The target was a response regulator receiver domain from Tepidiphilus.

Target sequence: MAKKVLVVDGDENIVIALDFLLRRAGYEVAVARDGEEALSLTDSFAPDLILLETVLPKMDGFELCRRLRQDPRHAGRKILFLTARGREIDRAKGLALGADGYLTKPFSTRELLEHMERLLAPGAA

Starting binder: MNKSLKKKSWKKLIEAFADFLEKLLKKKGLSRADVNKAFSKFLKEHGVDEDDIIILAWAVEEKLKKR

Computed backbone of the complex, before any changes:
Amino acid sequence: MAKKVLVVDGDENIVIALDFLLRRAGYEVAVARDGEEALSLTDSFAPDLILLETVLPKMDGFELCRRLRQDPRHAGRKILFLTARGREIDRAKGLALGADGYLTKPFSTRELLEHMERLLAPGAA
Amino acid sequence: MNKSLKKKSWKKLIEAFADFLEKLLKKKGLSRADVNKAFSKFLKEHGVDEDDIIILAWAVEEKLKKR
């Protein structure tokens, strides 16, 4: 079974590129462009992994992460931040809110896919 | 591909990718299959490695912020 990935990013250029790459890598992909859409899709699509940008319309990505972790239906889903916010304080905030990883640009497609594969591996804790 | 290309033709590639994305996103009614076909064509025409697509997308985003 293909793992399910929800991409949450308000930038259409990033979203369309990630959708293309992840589908070619064998993932089932859904896309949300703001935090409200992301909450709805998390429920209906039931992703194994959420790729989450910090800067989002309507609701920033840290707030979204906090809400997902507080909801028992979604608290166990893997969350990986993909963001330009590379300061140590931003990384610490994301991880403290319960994200499973925090990846700052620039990174290659290979680096992203390897990180995702590690988070989705059976027995990953 | 990502070594030498990054130095000299990188700006040209970023501009081409930005133009490609702009035109693609303005079209309506495209299926995911249509989008995938367009991406594959772009990559082949410009000799772009899939490993560089995310880096290119970030570079386009950064360039557009400066306009």

All structures and binding outcomes here were computed, and none was checked by experiment.

The first step was S4G/F39I, and the binder's predicted hold on the target was weaker. F39, in the binder's second helix, had rested against target I16, A17 and F20, whereas isoleucine reached only F20. Loop position 4 made no steady contact either way, so the lost hydrophobic coverage was the likelier cause.

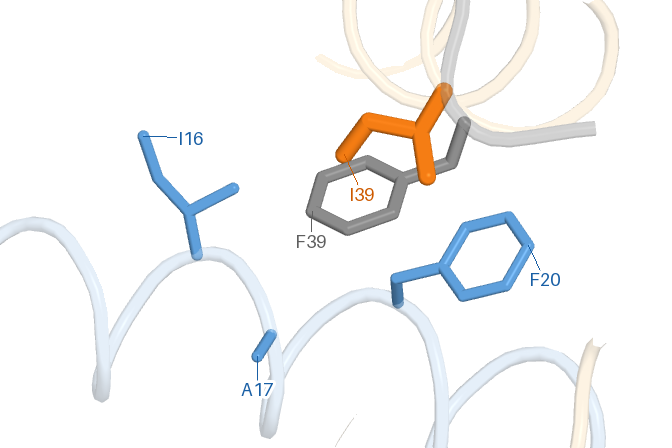
F39I beside target I16, A17 and F20, with the old side chain gray, the new one orange and target residues blue. Each close-up shows one of several predicted models, with close polar atoms joined by dashes; the text counts only contacts that most of the models share.

The model suggested that N36D/F39L left affinity about where it was. Leucine kept target I16 and F20 but gave up A17. In the same helix, D36 stayed against target F20 and added a salt bridge to R23, which may have offset a small packing loss.

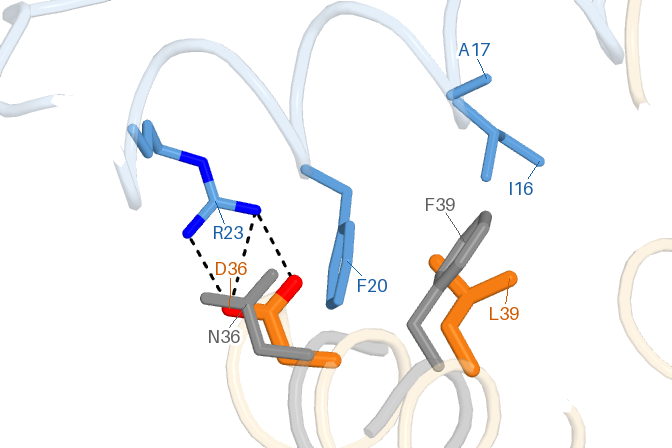
N36D/F39L with target I16, A17, F20 and R23.

With N36M/I54V applied, computed binding went down. I54, in the binder's third helix, had touched target L18, L21, F107 and T109, and the shorter valine lost both leucines. M36 added contact with target R23, so an underfilled hydrophobic pocket at 54 seemed the better explanation.

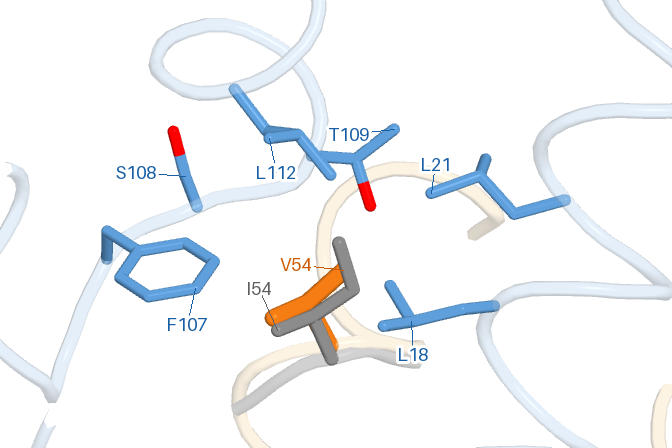
I54V with target L18, L21, F107 and T109.

According to the prediction, L25Q/L43V bound much as the incumbent did. L25, in the binder's first helix, had covered target E12, N13 and I16, while glutamine only grazed E12. V43 retained leucine's contact with target F20. The packing at 25 apparently mattered little.

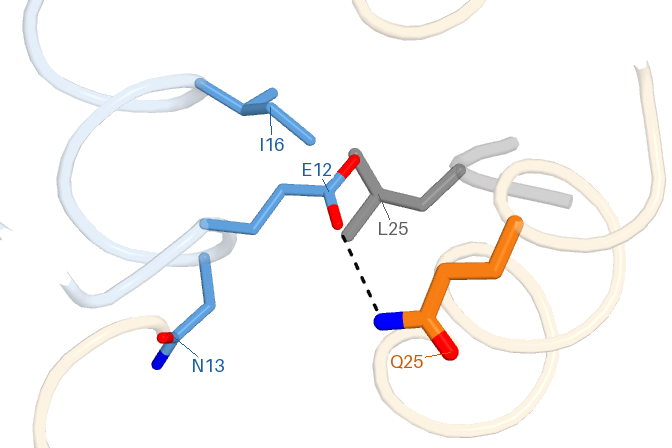
L25Q with target E12, N13 and I16.

For L25H/E50W, binding was expected to decrease sharply relative to the incumbent. Histidine hydrogen-bonded to target E12 and N13. Tryptophan, in the third helix, spread across target F20, L21, R24 and T109 but gave up E50's salt bridge to R24. The added surface may have been a poor exchange for that charge pair, though neither mutation was tested alone.

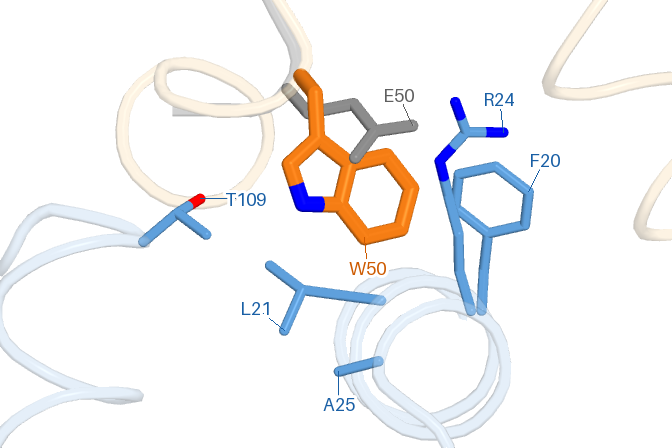
E50W with target F20, L21, R24 and T109.

In the L25K/E61H variant, the modelled hold on the target was essentially unchanged. Lysine still lay against target E12 and I16 and hydrogen-bonded to N13. In the third helix, E61 had bridged to target K105 while sitting close to the like-charged D11. Histidine lost the bridge and a contact with target I14 but hydrogen-bonded to D11, plausibly an even trade.

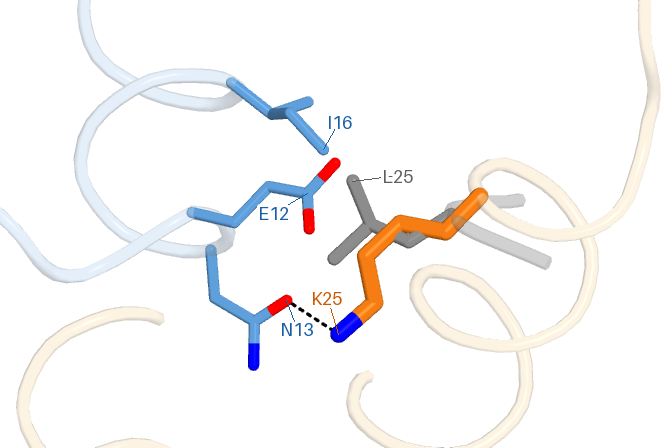
L25K with target E12, N13 and I16.

The model put affinity lower after R32T/F39I. R32, in the second helix, had formed a salt bridge with target D19 and a hydrogen bond to the V29 backbone. Threonine lost both and only touched target R23. I39 again missed target A17, so either mutation could have been responsible.

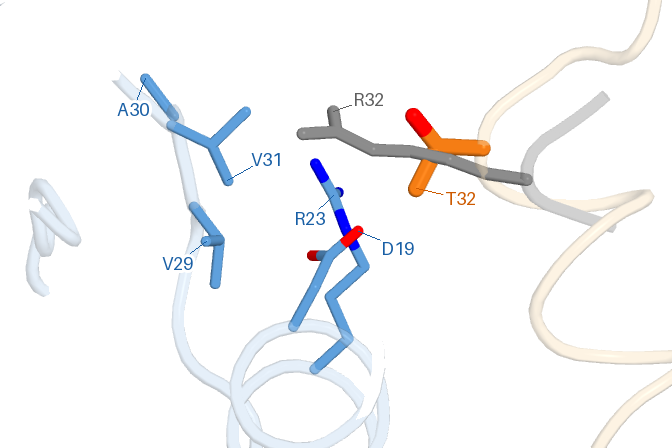
R32T with target D19, R23 and V29.

When E50R/A57G was applied, predicted binding fell steeply. The complex could not be placed reliably, leaving no new contacts to read. Arginine would have faced target R24 with a like charge, and glycine could have loosened the third helix where A57 had brushed target N13, I14 and A17.

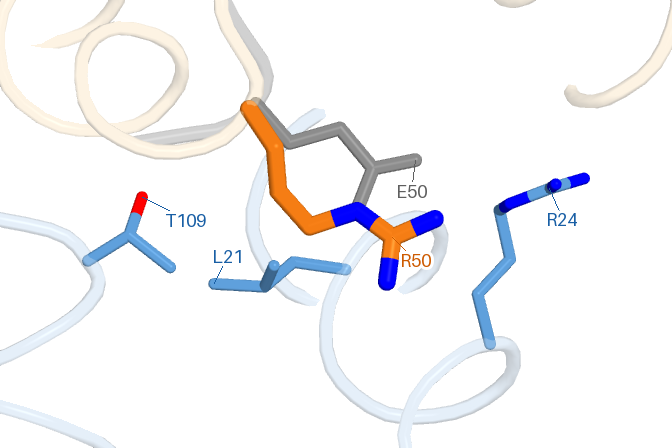
The E50R site with target L21, R24 and T109.

F39Y/L64V was predicted to bind about as well as the incumbent. Tyrosine preserved phenylalanine's contacts with target I16, A17 and F20, suggesting room for a hydroxyl on the ring. Binder L64 had only skimmed target N13, so valine had little to lose.

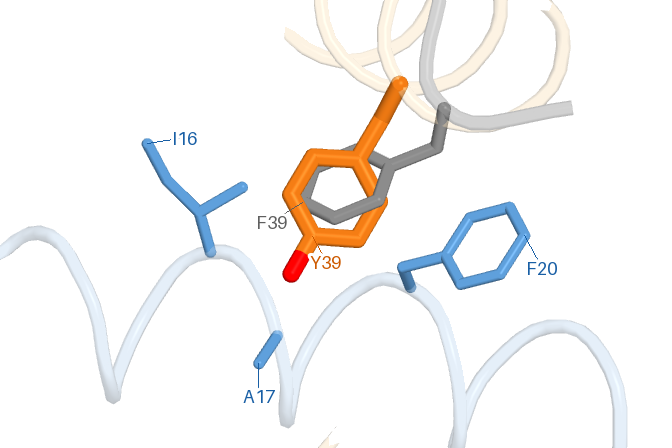
F39Y with target I16, A17 and F20.

With V35N/D51E, binding was expected to decrease. D51, in the third helix, had hydrogen-bonded with target T109 and the backbone of R110. Glutamate kept the charge but lost these bonds, suggesting that aspartate's shorter reach suited the site. N35 also largely surrendered valine's contact with target I16, so the cost may have been shared.

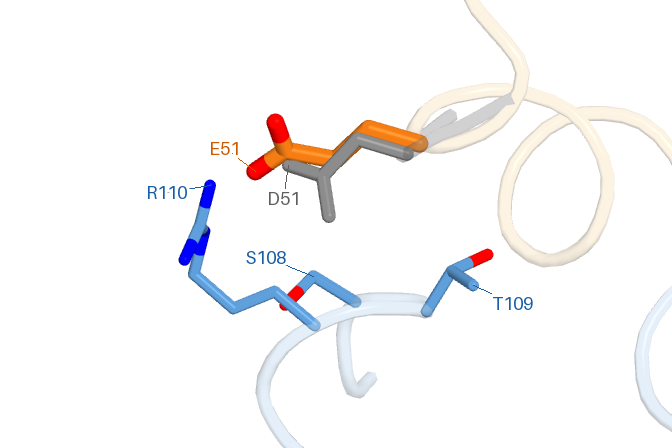
D51E with target S108, T109 and R110.

In the I54E/I55F variant, the predicted hold was far weaker. No dependable arrangement of the complex emerged. Glutamate would have put a charge among target L18, L21 and F107, and phenylalanine might have crowded target F107 and S108, where I55 had rested.

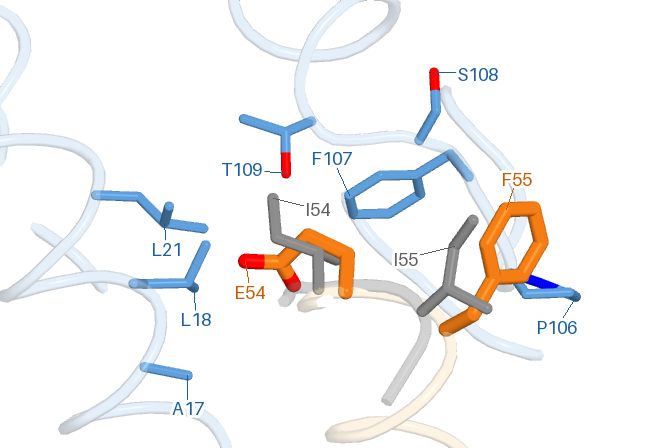
The I54E/I55F sites with target L18, L21, F107 and S108.

The model suggested that S40F/I53V left affinity roughly as before. In the second helix, S40 had scarcely reached target F20 and R24, while phenylalanine lay against both. In the third, V53 kept target L21 and exchanged F20 for A17. The redistributed packing brought no evident net benefit.

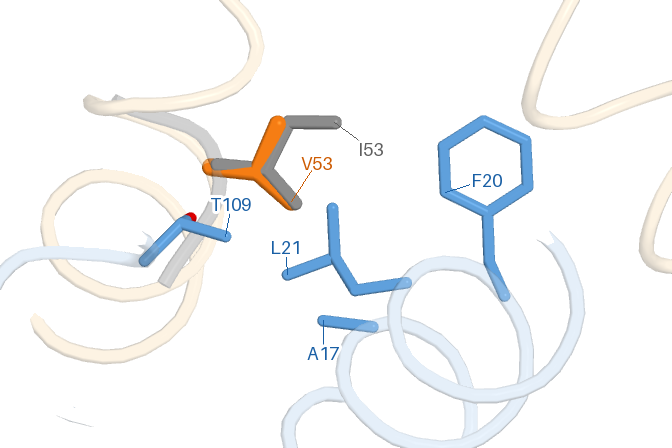
I53V with target A17, F20 and L21.

With S40E/I54L applied, computed binding went up, and this variant became the incumbent. E40 formed a salt bridge with target R24. L54 kept target L18, L21 and F107 and traded T109 for L112, giving it wholly hydrophobic partners. Charge pairing and a better pocket fit were both plausible, and the step did not separate them.

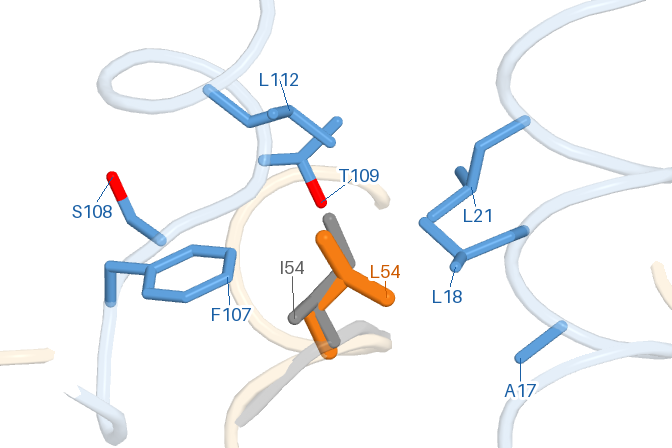
I54L with target L18, L21, F107, T109 and L112.

According to the prediction, N36E/F39T bound worse than the new incumbent. E36 gained salt bridges to target R23 and R24, but threonine lost I16 and A17, keeping only F20. As with isoleucine, a smaller, beta-branched residue at 39 seemed a poor substitute for the ring.

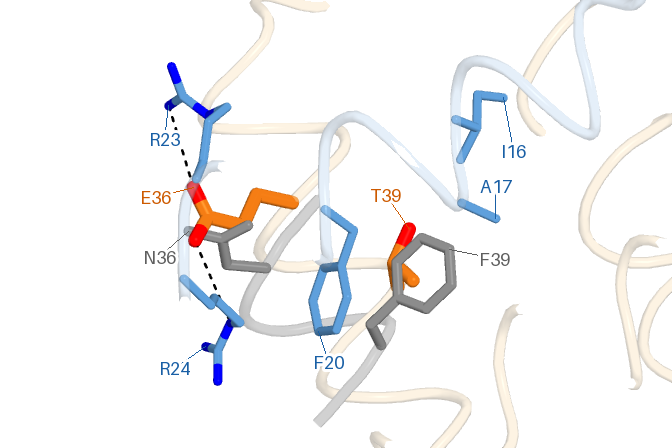
N36E/F39T with target I16, A17, F20, R23 and R24.

For R32I/L54S, binding was expected to drop far below the incumbent's. Isoleucine lost arginine's links to target D19 and V29. Serine hydrogen-bonded to target T109 but abandoned L18, L21, F107 and L112. Vacating that pocket probably cost heavily, although the loss at 32 may have added to it.

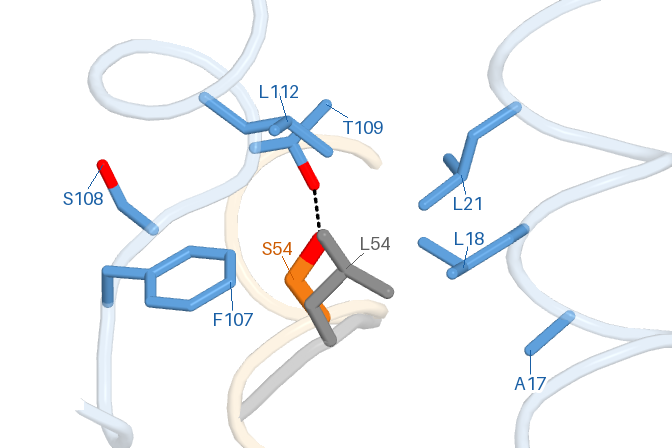
L54S with target L18, L21, F107, T109 and L112.

In the F39Y/E50K variant, the modelled hold was much weaker. Tyrosine again kept target I16, A17 and F20. K50 retained a backbone hydrogen bond to target T109 but lost the contact with L21 and the salt bridge to R24. Because F39Y had been tolerated earlier, the charge reversal was the likely cause.

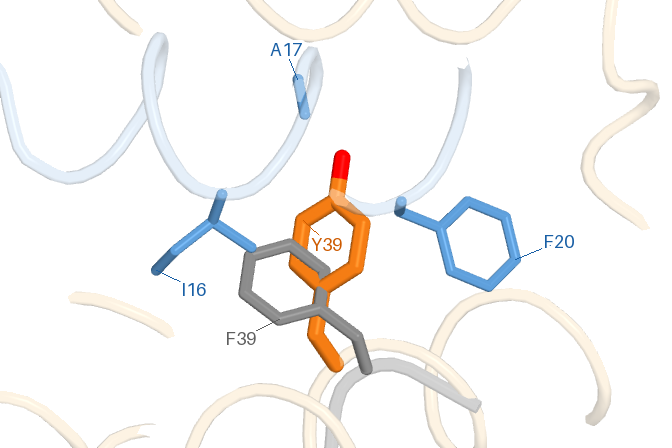
F39Y with target I16, A17 and F20, with the old binder laid onto the new pose.

The model suggested that E40N/E61S raised affinity, and the variant replaced the incumbent. N40 held target R24 by a hydrogen bond in place of the salt bridge. S61 gave up the bridge to target K105, kept contact with I14 and hydrogen-bonded to D11. Relieving repulsion at D11 may have helped, and keeping I14 could explain the difference from histidine, but E40N might also have contributed.

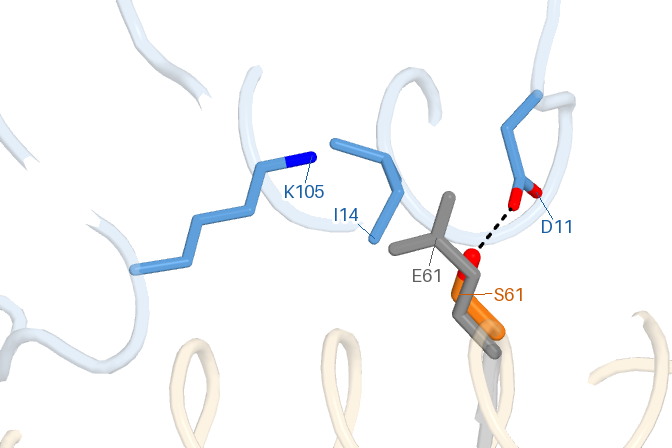
E61S with target D11, I14 and K105.

The best design overall carried S40N/I54L/E61S relative to the start, and its interface was predicted with confidence.

Its sequence was: MNKSLKKKSWKKLIEAFADFLEKLLKKKGLSRADVNKAFNKFLKEHGVDEDDILILAWAVSEKLKKR

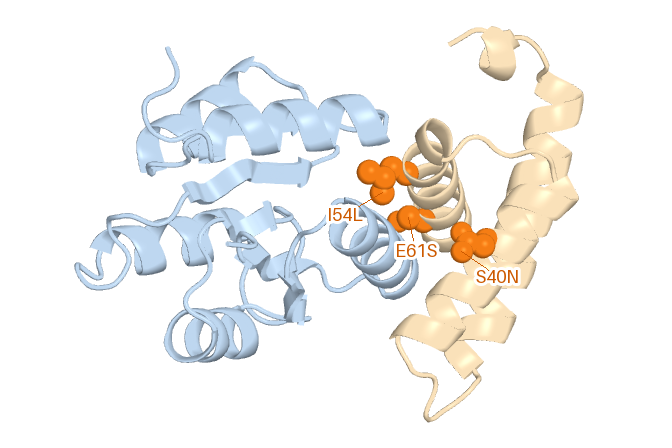
The whole final complex, with the target pale blue, the binder pale orange and side chains that differ from the start as orange spheres.

The predictions favored a hydrophobic center with specific polar partners around it, although paired mutations made every assignment an inference. Binder position 54 did best with leucine, filling the pocket of target L18, L21, F107 and L112, while variants with valine, serine or glutamate lost ground. Position 39 suited an aromatic ring across target I16, A17 and F20, with leucine tolerated alongside N36D and isoleucine and threonine disfavored. Binder W58 lay against target I14, K105, P106 and F107 in the best design, but was never varied.

Among the polar contacts, the predictions favored keeping binder E50 against target R24, D51 at target T109 and R110, and R32 against target D19. The best design also had neutral hydrogen-bonding residues at 40 and 61, facing target R24 and D11. Position 25 accepted glutamine or lysine, and extra salt bridges from 36 came with no net gain. The changes most worth avoiding were a polar or charged side chain at 54 and a basic or bulky aromatic one at 50.